The target is a DUF4168 domain-containing protein from Spiribacter.

Target sequence: MSLSLAALMAASMTAGAQSDGGTDFSDDQIDQFVEAQNEVMEIRNEYVQRIESTEDREEAMALEQEGNEMMVEAVEDTGLNVDTYSSIAQAASENPELAERIQSMMD

Starting binder: MIEKLKKLIEKLKEVIIEAIKKNPLKLSEEQKKKIEEFEKAVKKLLEEASEEERKEIRRELRKLLKEVIGAANNPPPPPALILRVVRVIRELLQ

The predicted pose of the binder on its target:
């Protein structure tokens, strides 16, 4: 029996209610994270569509590389470094209260 | 043959889930290798498959592609990993 990707992600979040992934982040860092994540998600959605619609292998590889570079730049433009962005994302995956706060800020 | 494909798909999904916890923006070399192993194994299945089996394999790959593109937003899968997996699945469908 094969589990869907959505079911695996939902099960991971429920099982991931492990205590103590929380690190105190400043309100400014959380604001920067939300801004970065909005931009990163926008870039991802655009490049998924472009990669999906291209038939040229070399173009698809170039689009993947370009998308990845743009996402790193988007994070850095907010004032976060990639490591801090990653730390906040990891904390949110382990802390439902932080995840809910971040999601409420992302429209 | 389809059972082998389903096991390969489960392994790929585990890579995606594990990556959520480690590096949300960049692919690690380990992740790149696991995605390459998936691609090679599925190509081998496609080469060995009958015409009917190829149709079934492609149907499962299109299903997986839809799941990857529509993955839940909380937490979202790592974007770099998603771009790589989408590209690989599209190449396998060609």
């Amino acid at each position: 029996m094969s589990l869907s990707l959505a079911a695996l992600m939902a099960a991971s979040m429920t099982a991931g209610a492990q205590s103590d992934g929380g690190t105190d982040f400043s309100d400014d860092q959380i604001d920067q994270f939300v801004e970065a994540q909005n931009e990163v998600m926008e870039i991802r959605n655009e490049y998924v569509q472009r990669i999906e619609s291209t038939e040229d292998r070399e173009e698809a590889m170039a689009l993947e590389q370009e998308g990845n570079e743009m996402m790193v730049e988007a994070v850095e433009d907010t004032g976060l470094n990639v490591d801090t962005y990653s730390s906040i994302a990891q904390a949110a995956s382990e802390n439902p209260e932080l995840a809910e706060r971040i999601q409420s800020m992302m429209d | 043959m389809i059972e082998k494909l389903k096991k390969l798909i489960e392994k790929l999904k585990e890579v995606i889930i594990e990556a959520i916890k480690k590096n949300p923006l960049k692919l690690s070399e380990e992740q790149k290798k696991k995605i390459e192993e998936f691609e090679k194994a599925v190509k081998k299945l496609l080469e060995e498959a009958s015409e009917e089996e190829r149709k079934e394999i492609r149907r499962e790959l299109r299903k997986l592609l839809k799941e990857v593109i529509g993955a839940a937003n909380n937490p979202p899968p790592p974007p770099a990993l998603i771009l790589r997996v989408v590209r690989v699945i599209r190449e396998l469908l060609q």

All structures and binding outcomes here are computed predictions, untested by experiment.

## Mutant 1: position 23

We begin with proline in place of Asn23, a binder loop residue that grazes target Ser86. The mutant is predicted to hold on about as tightly as the incumbent, our best design so far, so the starting sequence stays. Proline packs against target Ala89 and Gln90, but lost contacts with target Val40 and Met41 may offset this.

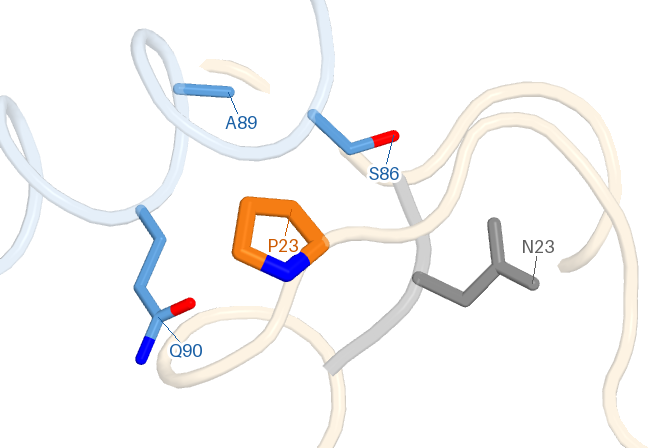
Proline in place of Asn23 near target Ser86, Ala89 and Gln90, with the old side chain gray, the new one orange and target residues blue. Only one of the repeated predictions is pictured each time, with dashes for its possible hydrogen bonds; the text follows the consensus of the predictions, so the two can differ.

## Mutant 2: position 68

Next comes alanine in place of Val68, in the binder's third helix, with no stable target contact. The variant is expected to perform on par with the incumbent and is set aside. Alanine makes no lasting contact either, which probably explains the indifference.

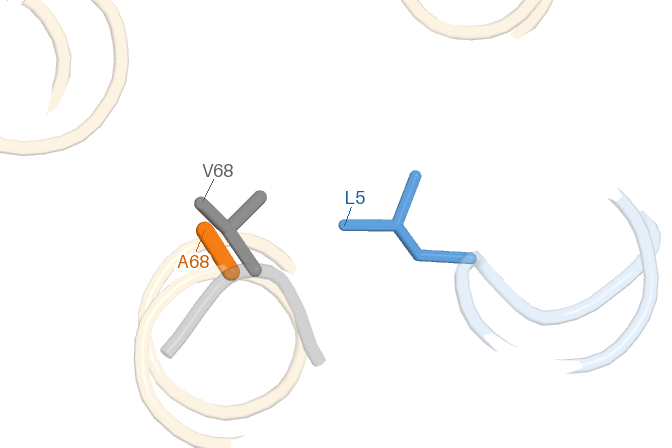
Alanine in place of Val68, with target Leu5.

## Mutant 3: position 13

Consider arginine in place of Lys13, a first-helix residue with no consistent hold on the target. Predicted binding holds steady, and lysine stays. The replacement preserves the positive charge and finds no regular partner.

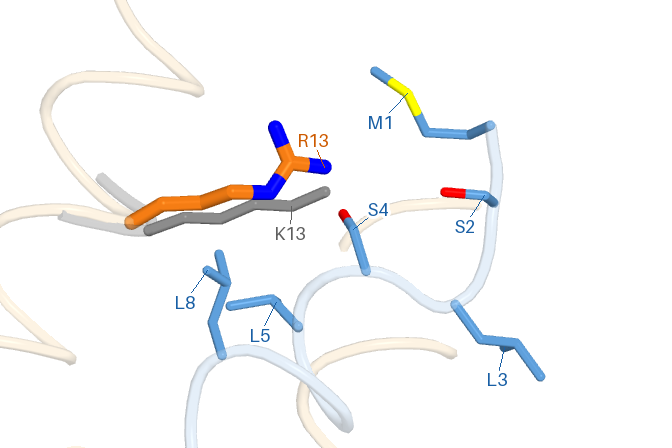
Arginine in place of Lys13, beside target Met1 to Leu5 and Leu8.

## Mutant 4: positions 17, 23 and 91

This mutant has valine in place of Ile17, proline in place of Asn23 and methionine in place of Glu91. Ile17, in the first helix, lacks stable target contacts; Asn23 brushes target Ser86; Glu91, in the fourth helix, lies against target Arg57.

Modelled binding surpasses that of the incumbent, and all three replacements carry forward. Val17 packs on target Leu8 and Met9, Pro23 on Gln90, and Met91 on Arg57 and Ala60. Binder Ile20 and Ala71 also reach target Met9. More nonpolar packing is a plausible cause, but no single replacement can take the credit, and proline alone was neutral.

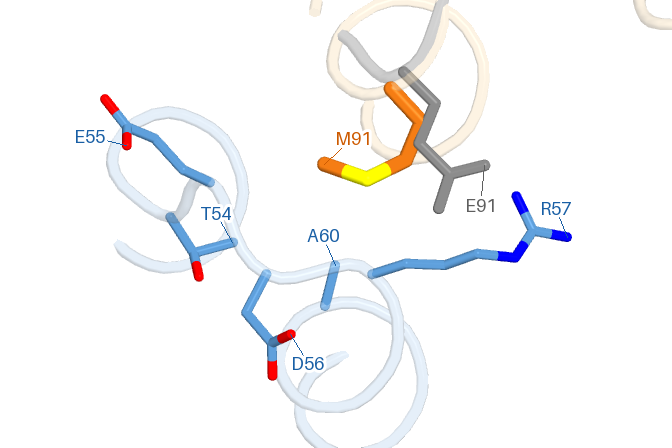
Methionine in place of Glu91, with target Thr54 to Arg57 and Ala60.

## Mutant 5: position 10

Now take aspartate in place of Glu10, which just reaches target Ser2 from the first helix. The binder is predicted to grip about as firmly as the incumbent, so glutamate remains. Aspartate hydrogen-bonds to Ser2, but a bond near a chain end, competing with water, may be worth little.

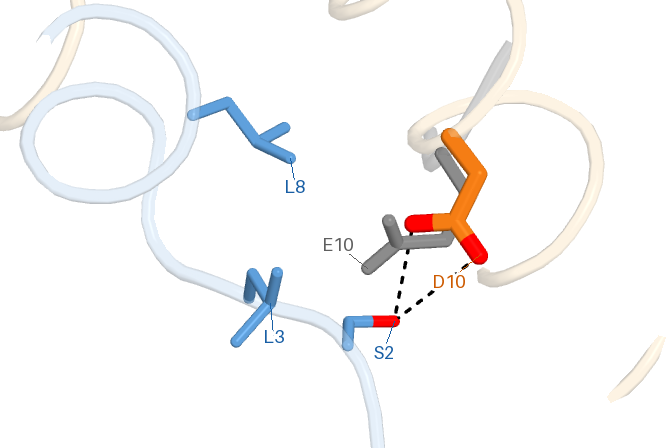
Aspartate in place of Glu10, near target Ser2, Leu3 and Leu8.

## Mutant 6: position 23

Here we have tyrosine in place of Pro23, which rests on target Gln90. Its computed performance matches the incumbent's, and proline stays. Tyrosine only skims target Ala89, while binder Leu25 regains target Val40. Similar results with asparagine, proline and tyrosine suggest a tolerant position.

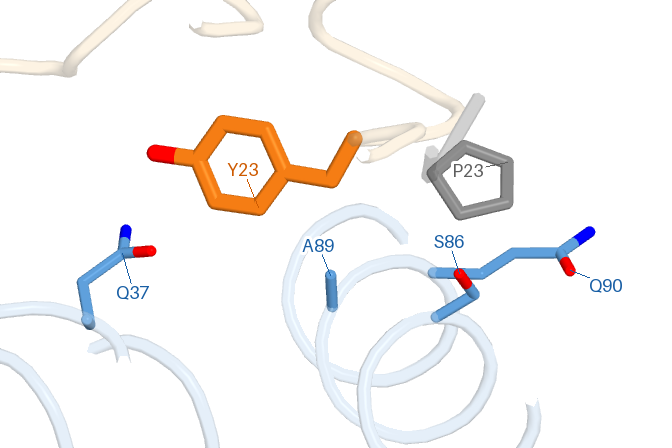
Tyrosine in place of Pro23, with target Ser86, Ala89 and Gln90.

## Mutant 7: position 91

We turn to leucine in place of Met91, which contacts target Arg57 and Ala60. Predicted binding is essentially unchanged, so methionine is kept. Leucine loses Ala60 but still packs on Arg57, suggesting that either greasy side chain suffices.

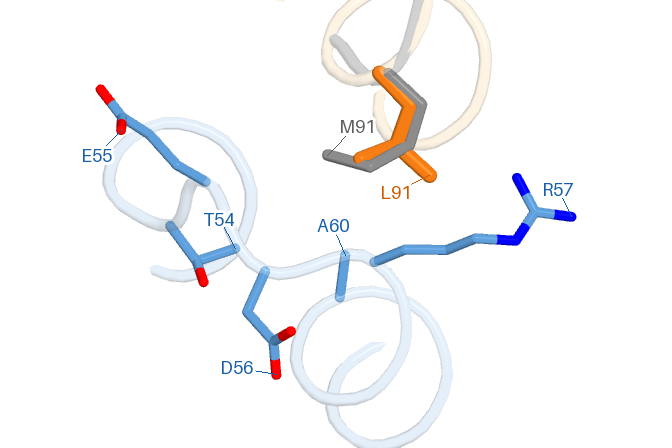
Leucine in place of Met91, near target Arg57 and Ala60.

## Mutant 8: position 84

This mutant carries glutamine in place of Arg84, a fourth-helix residue that packs on target Glu64 and forms a salt bridge with it. Predicted binding trails that of the incumbent, and arginine stays. Glutamine still touches Glu64 but, being neutral, cannot form the salt bridge, which is the likely cost.

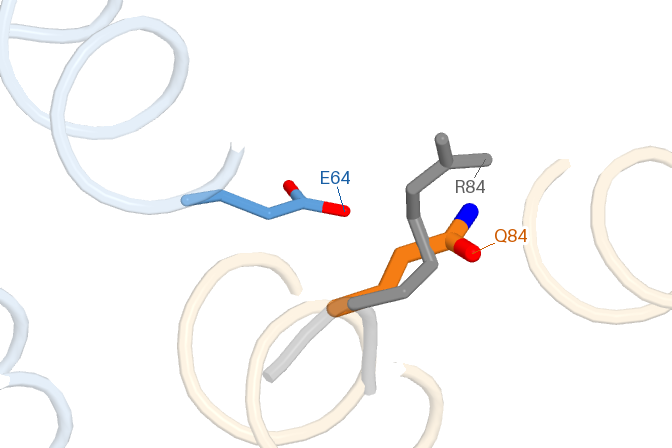
Glutamine in place of Arg84, facing target Glu64.

## Mutant 9: position 79

Next is serine in place of Pro79, which sits early in the fourth helix against target Val40, Arg44 and Met71. The mutant is expected to hold on more tightly than the incumbent and succeeds it. Serine keeps Arg44 and Met71, and binder Pro24 gains target Tyr85, Ser86 and Ala89, although other contacts disappear, including binder Leu25 with target Val82. Removing proline's rigid ring may let the binder settle differently.

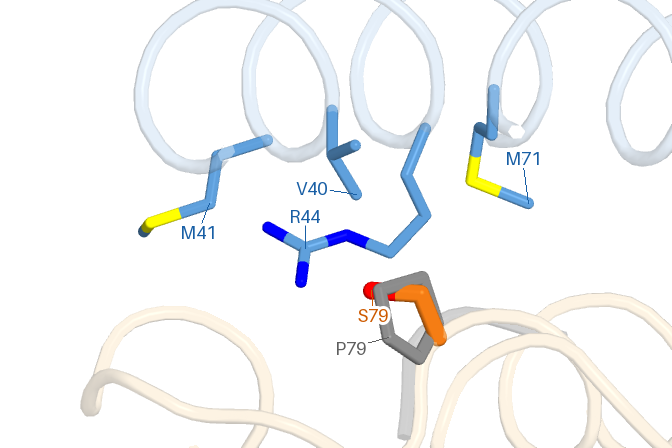
Serine in place of Pro79, with target Val40, Met41, Arg44 and Met71.

## Mutant 10: positions 76, 84 and 94

Here we combine asparagine in place of Pro76, isoleucine in place of Arg84 and histidine in place of Gln94. Pro76, in a loop, touches target Ala89; Arg84 pairs with target Glu64; the terminal Gln94 packs on target Glu55 and hydrogen-bonds to its backbone.

The variant is predicted to perform far worse than the incumbent and is dropped. Asn76 adds a hydrogen bond to the backbone of target Ala89, and His94 preserves glutamine's contacts. Ile84 loses the salt bridge, and binder Arg87 stops packing on target Glu64. The lost charge is a reasonable suspect given mutant 8, though the other replacements may contribute.

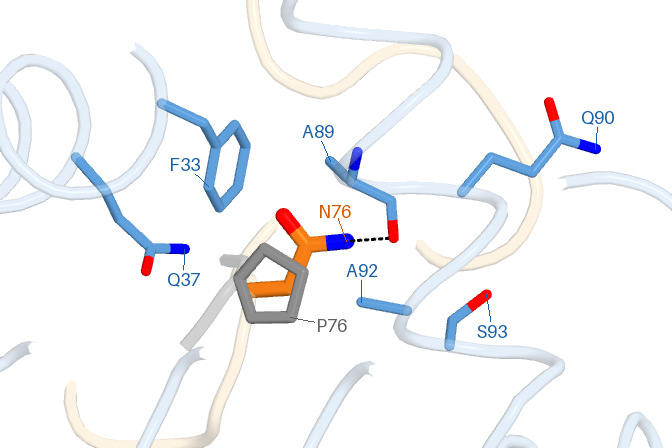
Asparagine in place of Pro76, near target Ala89, Gln90 and Ser93.

## Mutant 11: position 69

Consider valine in place of Ile69, which meets target Val48 from the third helix. Modelled binding holds steady, and isoleucine remains. Valine still reaches Val48, so the extra carbon appears dispensable.

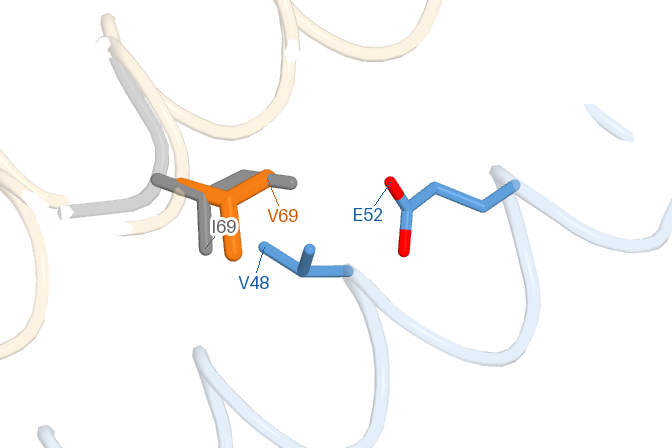
Valine in place of Ile69, with target Val48 and Glu52.

## Mutant 12: position 77

Now we have alanine in place of Pro77, a loop residue lying against target Met41 and Arg44. Predicted binding exceeds that of the incumbent, and alanine carries forward.

Ala77 keeps only Arg44, and binder Ile82 and Leu83 lose their contacts with that residue. However, the backbone of binder Asn74 now hydrogen-bonds to it, while binder Ile69 gains target Glu52 and binder Leu83 gains target Ile51. A less constrained loop may allow this better fit.

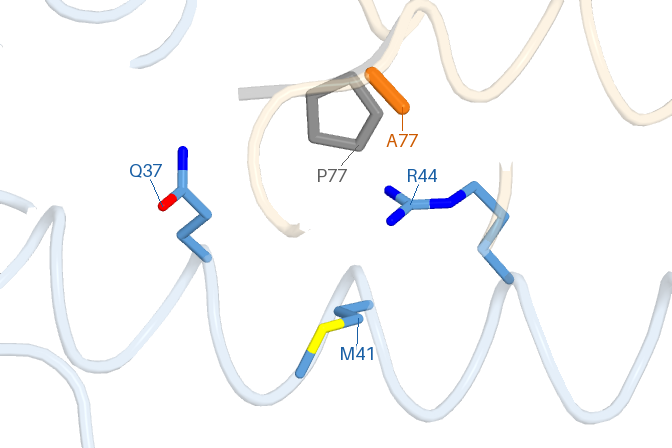
Alanine in place of Pro77, near target Gln37, Met41 and Arg44.

## Mutant 13: position 91

This mutant has asparagine in place of Met91, which now packs on target Asp56, Arg57 and Ala60. It is predicted to hold on more loosely than the incumbent, so methionine stays. Asparagine retains only Arg57, adding a hydrogen bond through its own backbone, and binder Arg90 loses its bond to target Thr54. Since leucine was tolerated, the problem is probably a side chain too short and polar for this patch.

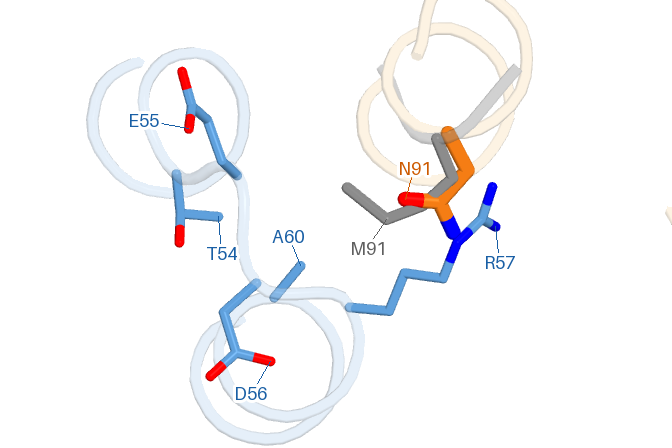
Asparagine in place of Met91, with target Asp56, Arg57 and Ala60.

## Mutant 14: positions 23, 90 and 94

Take valine in place of Pro23, leucine in place of Arg90 and serine in place of Gln94. Pro23 touches target Gln90. Arg90, in the fourth helix, hydrogen-bonds to the backbone of target Glu52 and Thr54 and packs on Glu52 and Glu55; Gln94 bonds to the backbone of Glu55.

The variant is expected to perform far below the incumbent and is discarded. Val23 contacts target Ala89, while binder Pro24 loses target Tyr85 and Ser86. Leu90 packs on target Ile51 and Glu52, but its side chain cannot hydrogen-bond, and Ser94 loses its hold. Losing these backbone bonds plausibly matters, although the three effects cannot be separated.

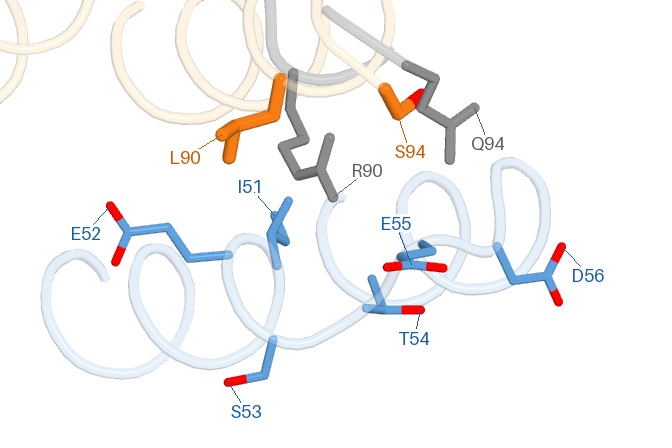
Leucine in place of Arg90 and serine in place of Gln94, alongside target Ile51 to Asp56.

## Mutant 15: position 25

Next comes tyrosine in place of Leu25, a loop residue nestled among target Met71, Val72, Val82 and Tyr85. Predicted binding weakens sharply, and leucine stays. Tyrosine hydrogen-bonds to target Ser86 and keeps both valines, but loses Met71 and Tyr85. Its large, polar-tipped ring probably fits this hydrophobic pocket poorly.

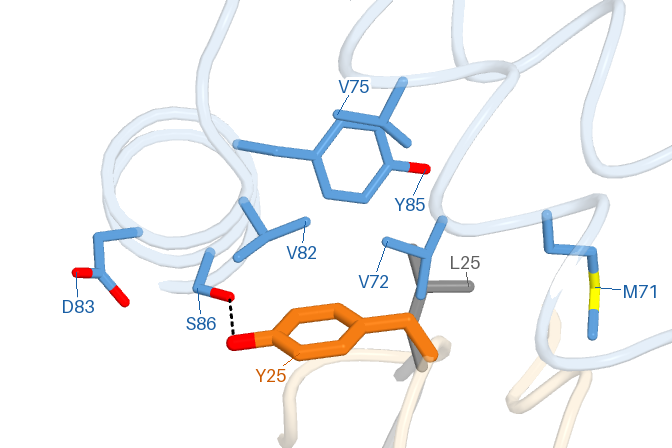
Tyrosine in place of Leu25, among target Met71, Val72, Val82, Tyr85 and Ser86.

## Mutant 16: position 83

Here we have valine in place of Leu83, which extends from the fourth helix to target Tyr47, Val48, Ile51, Gly67 and Met71. Computed binding falls behind that of the incumbent, so leucine remains. Valine touches only target Glu64 and is apparently too short to fill the pocket.

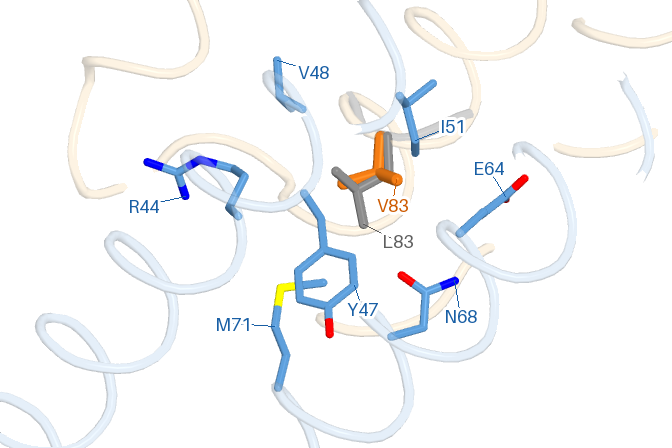
Valine in place of Leu83, with target Tyr47, Val48, Ile51, Glu64 and Met71.

## The resulting design

The best design is mutant 12, which carries Val17, Pro23, Ala77, Ser79 and Met91 and is predicted to bind far better than the starting binder.

Final binder: MIEKLKKLIEKLKEVIVEAIKKPPLKLSEEQKKKIEEFEKAVKKLLEEASEEERKEIRRELRKLLKEVIGAANNPPAPSALILRVVRVIRMLLQ

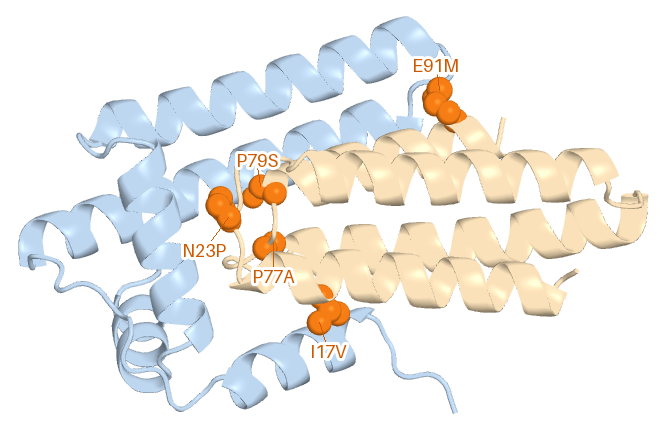
The final complex, with the target pale blue, the binder pale orange and side chains that differ from the start as orange spheres.

The predictions favor leucine at binder positions 25 and 83, filling the hydrophobic pockets on either side of target Met71. They also favor a positive charge at 84, which joins binder Arg87 in pairing with target Glu64, and methionine or leucine at 91 against target Arg57. Alanine at 77 and serine at 79 are preferred to proline near target Arg44. On weaker evidence from combined replacements, they favor nonpolar packing of the first helix on target Leu8 and Met9, and long hydrogen-bond donors at 90 and 94 for the target backbone from Glu52 to Glu55.

Binder positions 10, 13, 23, 68 and 69 tolerate the single replacements tried. The choices to avoid, by these predictions, are a bulky aromatic at 25, a shorter side chain at 83, a neutral one at 84 and a short polar one at 91.